Changing a nanobody against a head-tail adaptor protein

The target is a head-tail adaptor protein from Paremcibacter congregatus. The site is a patch of beta strands and an adjoining loop, where hydrophobic side chains lie among charged ones.

Target sequence: MTRALHEKIICQKPVLLASGAGEQHDSWEDIAEVWAAATRVSDRPETEARQTRFTTSYRLLMRHQDILEETRRILWRGKIYQVTGMGQPNARGQMLEIMVREELPA

Starting nanobody: QVQLQESGGGLVQPGGSLRLSCAASGTIIRTRTMGWYRQAPGKERELVASITSSGSTDYAESVEGRFTISRDNVKNTLYLQMNSLKPEDTAMYYCRDLNSNSWGQGTQVTVSS

Co-folded model of the target and the binder:
Amino acid sequence: MTRALHEKIICQKPVLLASGAGEQHDSWEDIAEVWAAATRVSDRPETEARQTRFTTSYRLLMRHQDILEETRRILWRGKIYQVTGMGQPNARGQMLEIMVREELPA
Amino acid sequence: QVQLQESGGGLVQPGGSLRLSCAASGTIIRTRTMGWYRQAPGKERELVASITSSGSTDYAESVEGRFTISRDNVKNTLYLQMNSLKPEDTAMYYCRDLNSNSWGQGTQVTVSS
């Protein structure tokens, strides 16, 4: 079944200070705005208690671009997601899969 | 340094309208994802609406069709038009620059007879 890329997301990377050893700011640079397919991954019955659902995780599938491999945070539907994993789901590398988990507001 | 200043809150009757403004400095909102959030007493802060640099918008289900986010890139100001206000819309409303994780200080909206 062909996955439709209906979700618009913004991929971000952290703004790095020149030294990297100085005080760090929580600022993010937009890499790209892309279309993705989203699959929810919040229900894992064999590994979680039924009442421990504090954040939502998704698998985001998109067309591969080299710059997207720098992605460390995603904005989607006004929410912030931290990248928890990344891979290429097919052998030809045409697609990129990014695993994300919702970042709760501070 | 990013500074966000909200205004336009107040007391309004159910069914009324308000327009919130967020004047920004130290950032250029045209290139950012900006958002409005709200926090009612005893509740967690929640997203109300967001707008991306390309103009794509997203809304909480509870306000969709009643609220409209927009911006004026010349004035560097973010807006939230709130129509058909309900008592459950009562909250402190905050402007946020999601790229810098900067917040405004908030403006109170109270919907009461």

Numbering runs sequentially along each chain, without an antibody scheme. Structures and outcomes here are all computed predictions, with nothing measured.

At the start, the nanobody's T33, in CDR1, rests on target L75, while framework residues Y37 and L47 meet target G78. CDR2 reaches the target's K8, I10, E33 and R77, and CDR3 reaches its D26, W28, D30, R73, L75 and I80. Each variant is compared with the parent, the best design up to that point.

The predicted outcome of L98→V, in CDR3, is a loss in engagement of the target. Leucine lies against target L75 and I80, and its backbone hydrogen-bonds to target R73. Valine is a carbon shorter and may fit less well in this parent, but the variant has no reliable pose in which to check.

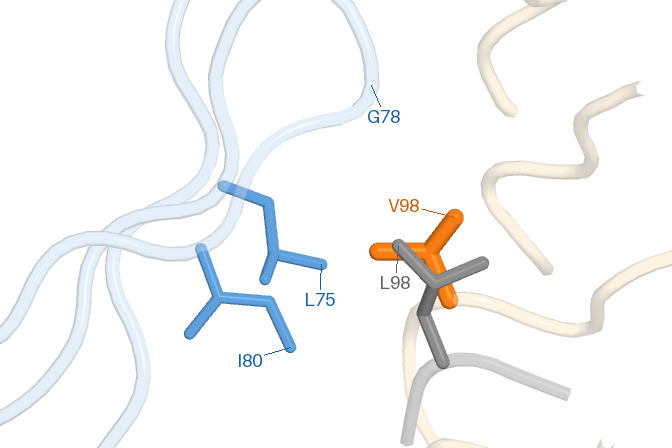
L98→V beside target L75, G78 and I80, with the old side chain gray, the new one orange and target residues blue. Throughout, dashed lines are the polar contacts of just the one model drawn; only those that persist from model to model count as bonds in the text.

For S100→K, also in CDR3, predicted binding is lower. Serine only grazes target D26 and S27. A lysine could in principle pair with that aspartate, but the modelled complex is uncertain and gives no dependable sign of a salt bridge.

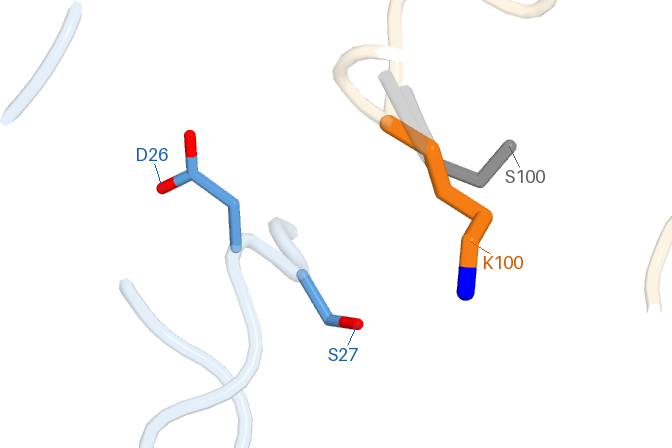
S100→K near target D26 and S27.

Once N99→Q is in CDR3, affinity is expected to be lower. Asparagine hydrogen-bonds to target D30 and to the backbone of target W28, which its own backbone also engages. Glutamine carries the same amide one carbon farther out. Its placement is unclear, but these bonds may depend on asparagine's exact reach.

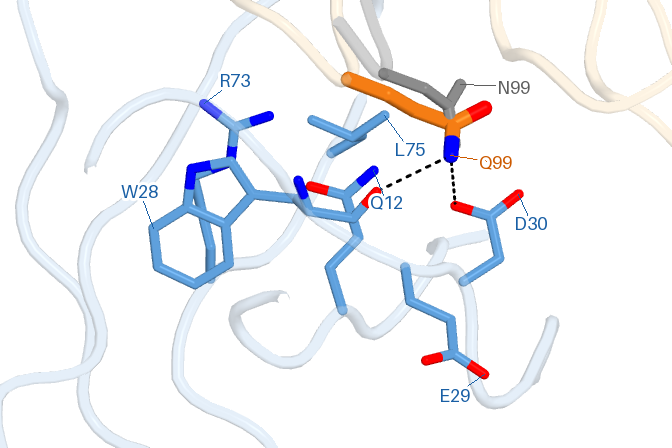
N99→Q with target W28, D30 and R73.

Following S100→Y, modelled binding is reduced. A broad aromatic ring replaces the serine that brushes target D26 and S27, and no trustworthy pose emerges. With lysine also faring worse, this part of CDR3 may have little use for a large side chain.

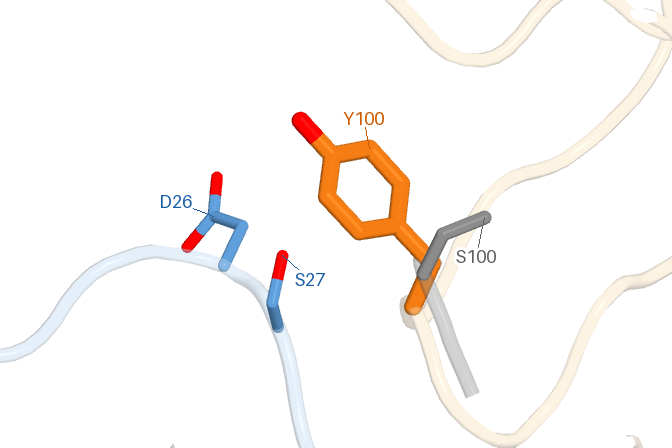
S100→Y near target D26 and S27.

The replacement N101→W, in CDR3, brings a predicted loss. Asparagine hydrogen-bonds to target D26, whereas tryptophan is much bulkier and mostly nonpolar. Giving up a compact partner for the aspartate could be the cost, though the new contacts cannot be established.

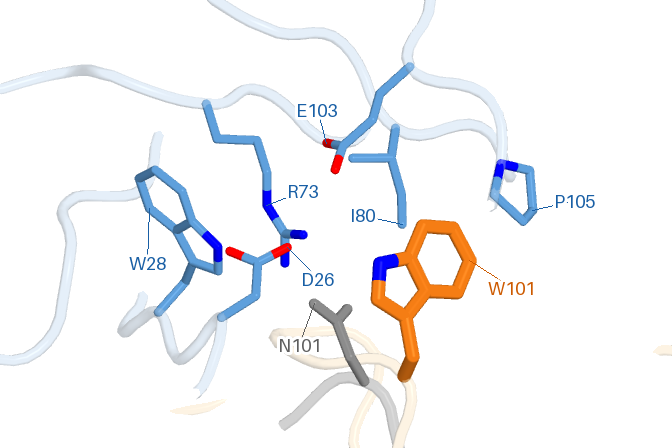
N101→W with target D26, W28, R73 and I80.

For D58→E, in CDR2, predicted binding is higher. Aspartate lies against target R77, and the longer glutamate only skims it, so that contact does not explain the gain. Elsewhere, binder T52 now rests on target E33, and both T52 and binder S56 hydrogen-bond to it. Binder L98 leaves target I80, and binder N99 loses its backbone-to-backbone bond with target W28. The benefit may come from a shift in seating that favors CDR2. This variant becomes the parent.

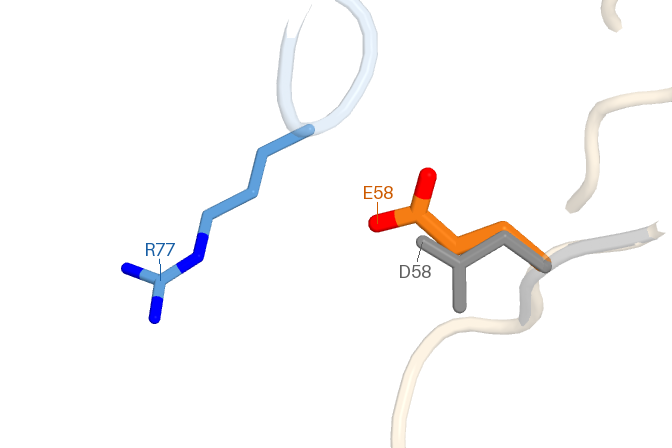
D58→E beside target R77, with the old binder laid onto the new pose.

Once L98→V is added to the E58 parent, expected affinity is much lower. Here leucine sits on target L75 and G78 and keeps its backbone bond to target R73. The valine variant cannot be placed with confidence; perhaps this seating needs leucine's extra length.

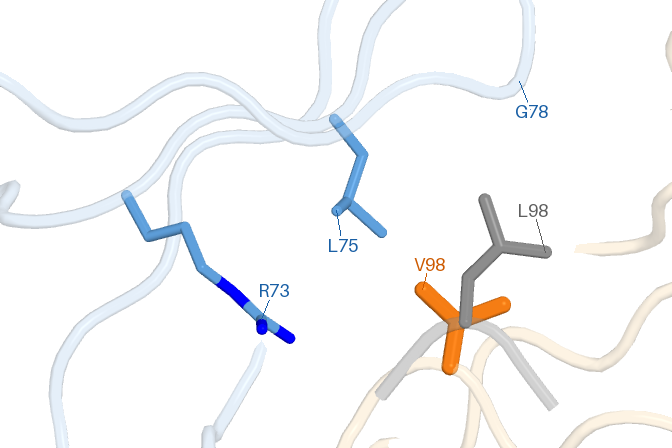
L98→V with target R73, L75 and G78.

Following S102→I, in CDR3, modelled binding is reduced. Neither serine nor isoleucine makes lasting contact with the target. Binder N99 even recovers its backbone-to-backbone bond with target W28, so the contacts leave this loss unexplained.

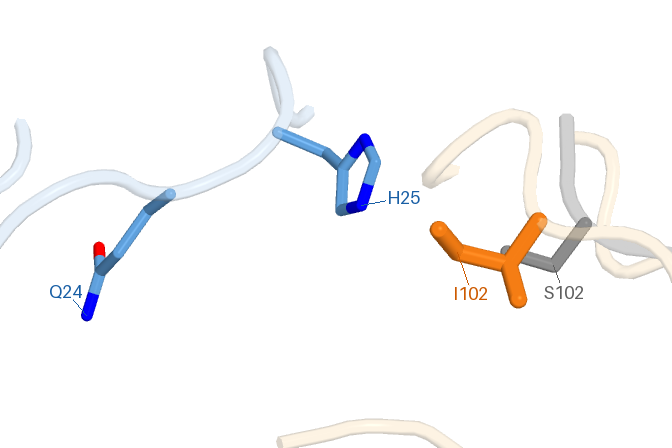
S102→I near target Q24 and H25.

The predicted outcome of D97→P, in CDR3, is a large loss. Aspartate has no consistent target contact, but it immediately precedes the binder's L98 and N99, which do. Proline restricts the backbone and removes both a charge and an amide hydrogen, which could misshape the loop. No convincing pose is available to confirm that.

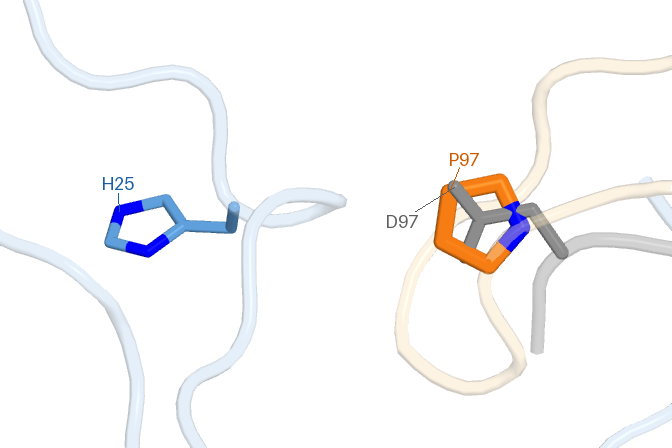
D97→P near target H25.

For G26→L, in CDR1, predicted binding is lower. The glycine lies away from the target, and the variant's placement is uncertain. Glycine allows backbone angles that leucine disfavors, so any effect is probably indirect, through the shape of CDR1.

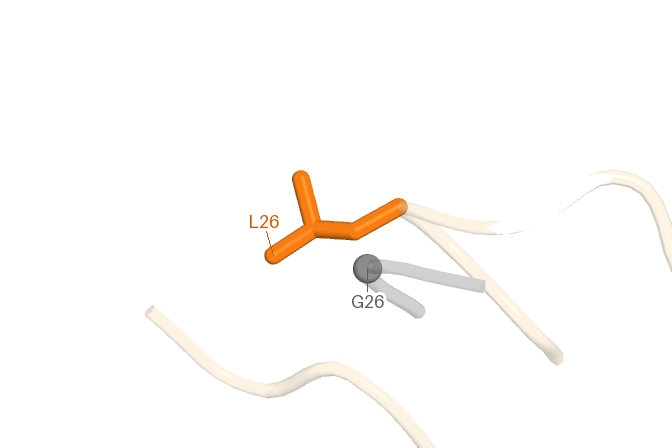
G26→L, with no target residue close enough to be drawn.

Once N99→S is in the sequence, affinity is expected to be far lower. In this parent, asparagine hydrogen-bonds to target D30 and the backbone of target W28, while its own backbone bonds to target R73. The serine variant has no dependable pose. Since both a shorter and a longer polar residue lose, asparagine's length and amide together seem to suit this spot.

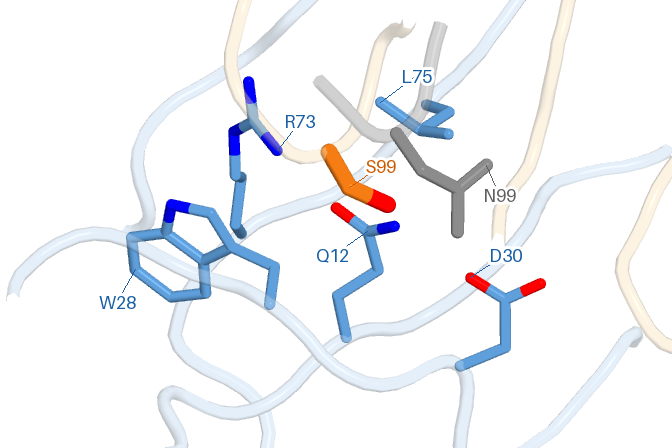
N99→S with target W28, D30 and R73.

Following L98→W, modelled binding is sharply reduced. Leucine's place against target L75 and G78 goes to a large, rigid double ring, and the complex becomes uncertain. Tryptophan may simply be too big to fit there.

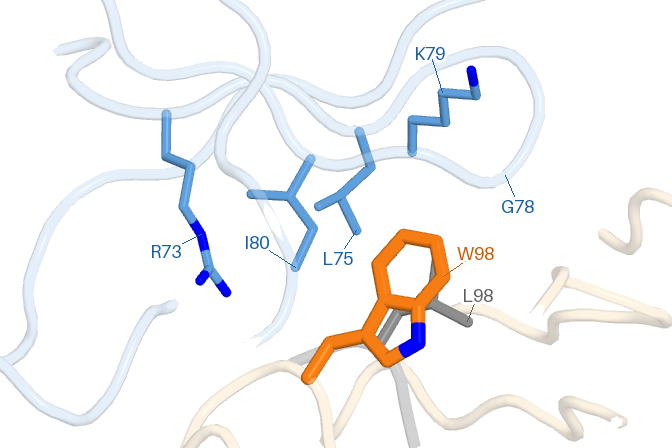
L98→W with target R73, L75, G78 and I80.

The replacement L98→S also brings a large predicted loss. Serine is small and polar, with little to offer the nonpolar surface that leucine covers at target L75. Without a reliable pose this remains an inference, but the position appears to need a hydrophobic side chain of moderate size.

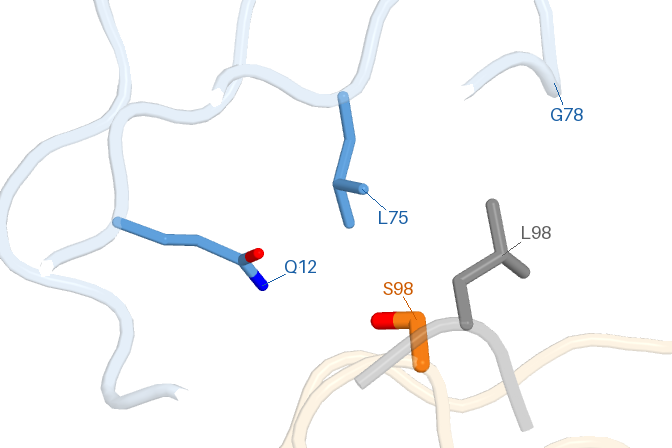
L98→S with target Q12, L75 and G78.

For D97→Y, predicted binding is much lower. There is no stable target contact to lose, and the variant's own contacts are unresolved. Tyrosine lacks proline's backbone restriction yet also fails, which suggests that the aspartate itself matters, perhaps in supporting CDR3.

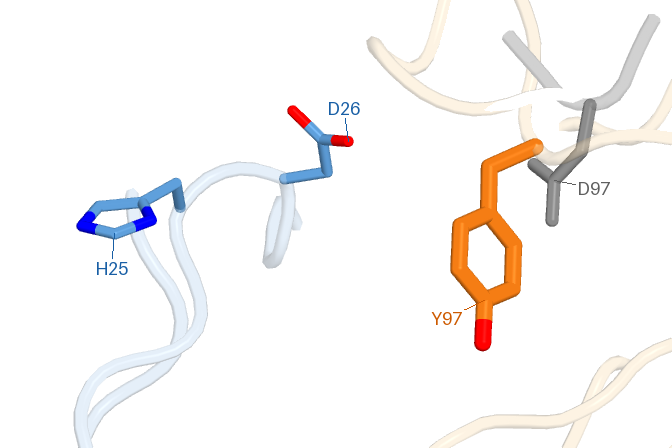
D97→Y near target H25 and D26.

Once T33→Y is in CDR1, expected affinity is higher. In the parent, threonine touches target I10 and L75. Tyrosine keeps both, extends onto target G78, and hydrogen-bonds to the backbone of target R77 and G78. A ring tipped with a hydroxyl plausibly suits this meeting of hydrophobic strands and exposed loop backbone. Binder L98 also picks up target K79, while binder T52 stops resting on target I10 and E33, and binder S56 loses its bond to that glutamate. The new parent carries Y33 and E58.

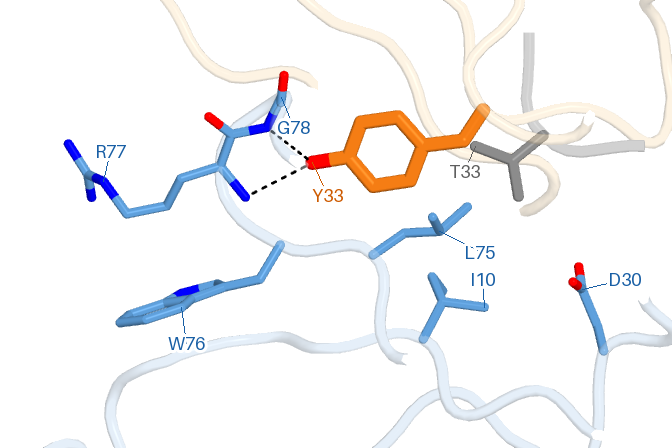
T33→Y with target I10, L75, R77 and G78.

Following E58→Y, modelled binding is enhanced. Glutamate lies against target R77 in this parent, and tyrosine does too, so the contacts alone do not account for the gain. An aromatic face can stack on arginine's flat, charged end, which may serve better here than either acidic residue. Y58 is carried forward alongside Y33.

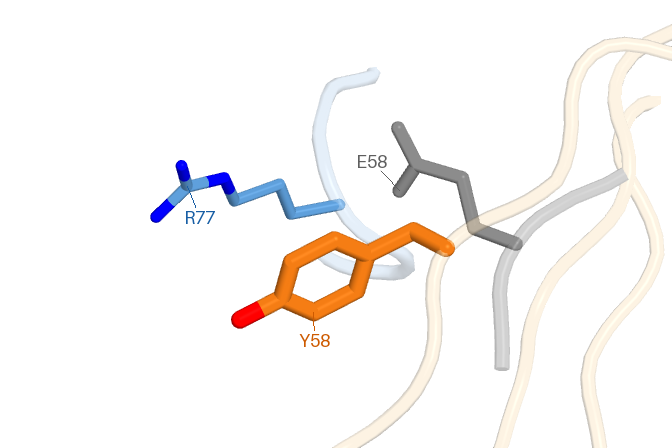
E58→Y beside target R77.

The predicted outcome of S50→L, in CDR2, is a large loss. Serine hydrogen-bonds to the backbone of target G78. Leucine has no hydroxyl for that bond and may also crowd the target's loop, although the variant yields no reliable pose.

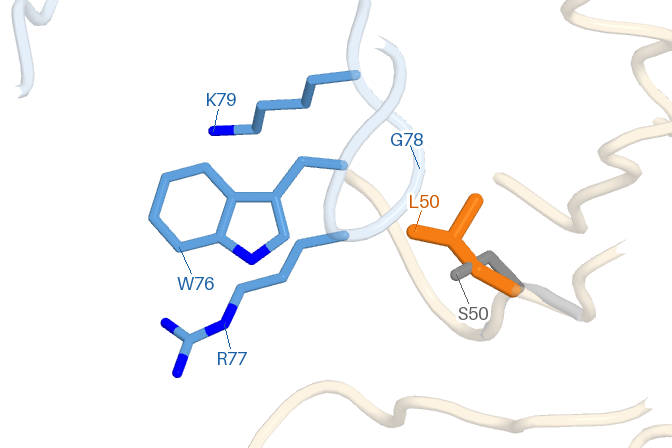
S50→L by target W76, R77, G78 and K79, with the variant laid onto the earlier design's pose.

For L98→V in the parent with Y33 and Y58, predicted binding is higher. Leucine here lies on target L75, G78 and K79; valine keeps L75 and trades the other two for I80. Binder Y37 now rests on target G78, binder L47 on target R77, and binder T52 on target I10. The replacement that lost twice may help now because the tyrosines have changed the seating, letting a shorter side chain settle in. Neither tyrosine was tested alone with valine, so the reversal cannot be assigned to one of them. V98 is kept.

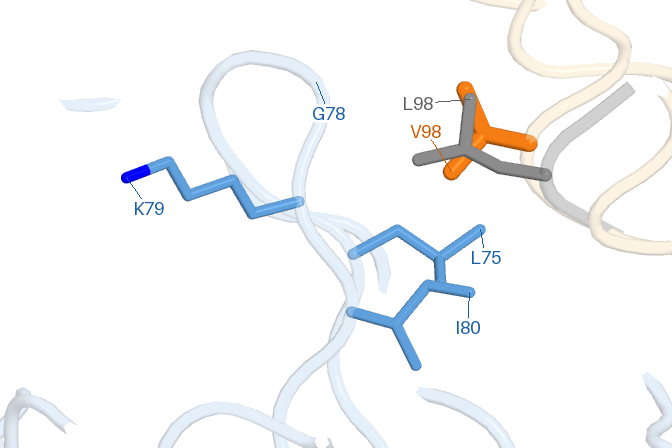
L98→V with target L75, G78, K79 and I80.

The best design overall is T33→Y/D58→Y/L98→V. Its modelled interface is confident, and its predicted binding is far better than that of the start.

Final nanobody: QVQLQESGGGLVQPGGSLRLSCAASGTIIRTRYMGWYRQAPGKERELVASITSSGSTYYAESVEGRFTISRDNVKNTLYLQMNSLKPEDTAMYYCRDVNSNSWGQGTQVTVSS

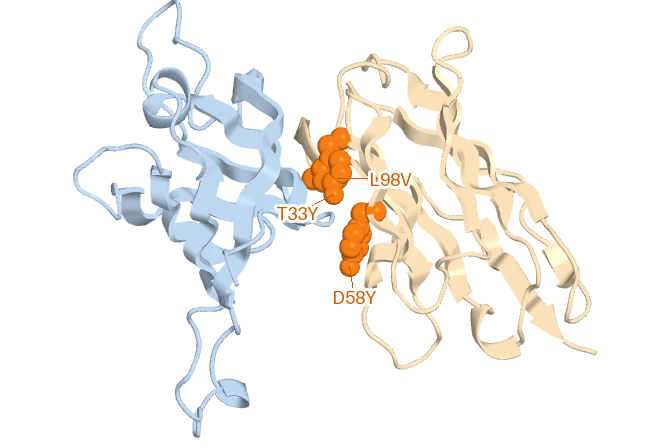
The whole final complex, with the target pale blue, the binder pale orange and side chains that differ from the start as orange spheres.

The predictions favor a binder that covers the target's hydrophobic I10, L75 and I80 while hydrogen-bonding to the loop backbone at its R77 and G78. Tyrosine at binder position 33 contributes to both jobs. The binder's Y37 and R96 add bonds to that loop, and its L47 and Y58 lie against target R77, where an aromatic ring is preferred to an acid. Binder position 98 calls for a moderate aliphatic side chain: valine with both tyrosines present, leucine in the earlier parents.

Around this core, the models favor compact polar residues. The binder's T52, S53 and S54 hydrogen-bond to target E33, and its N99 bonds to target D30 and R73. Among binder replacements, the predictions argue against leucine at 50, tryptophan or serine at 98, a longer or shorter substitute for N99, and large side chains at 100 to 102. They also favor keeping the binder's G26 and D97, even though neither holds the target directly.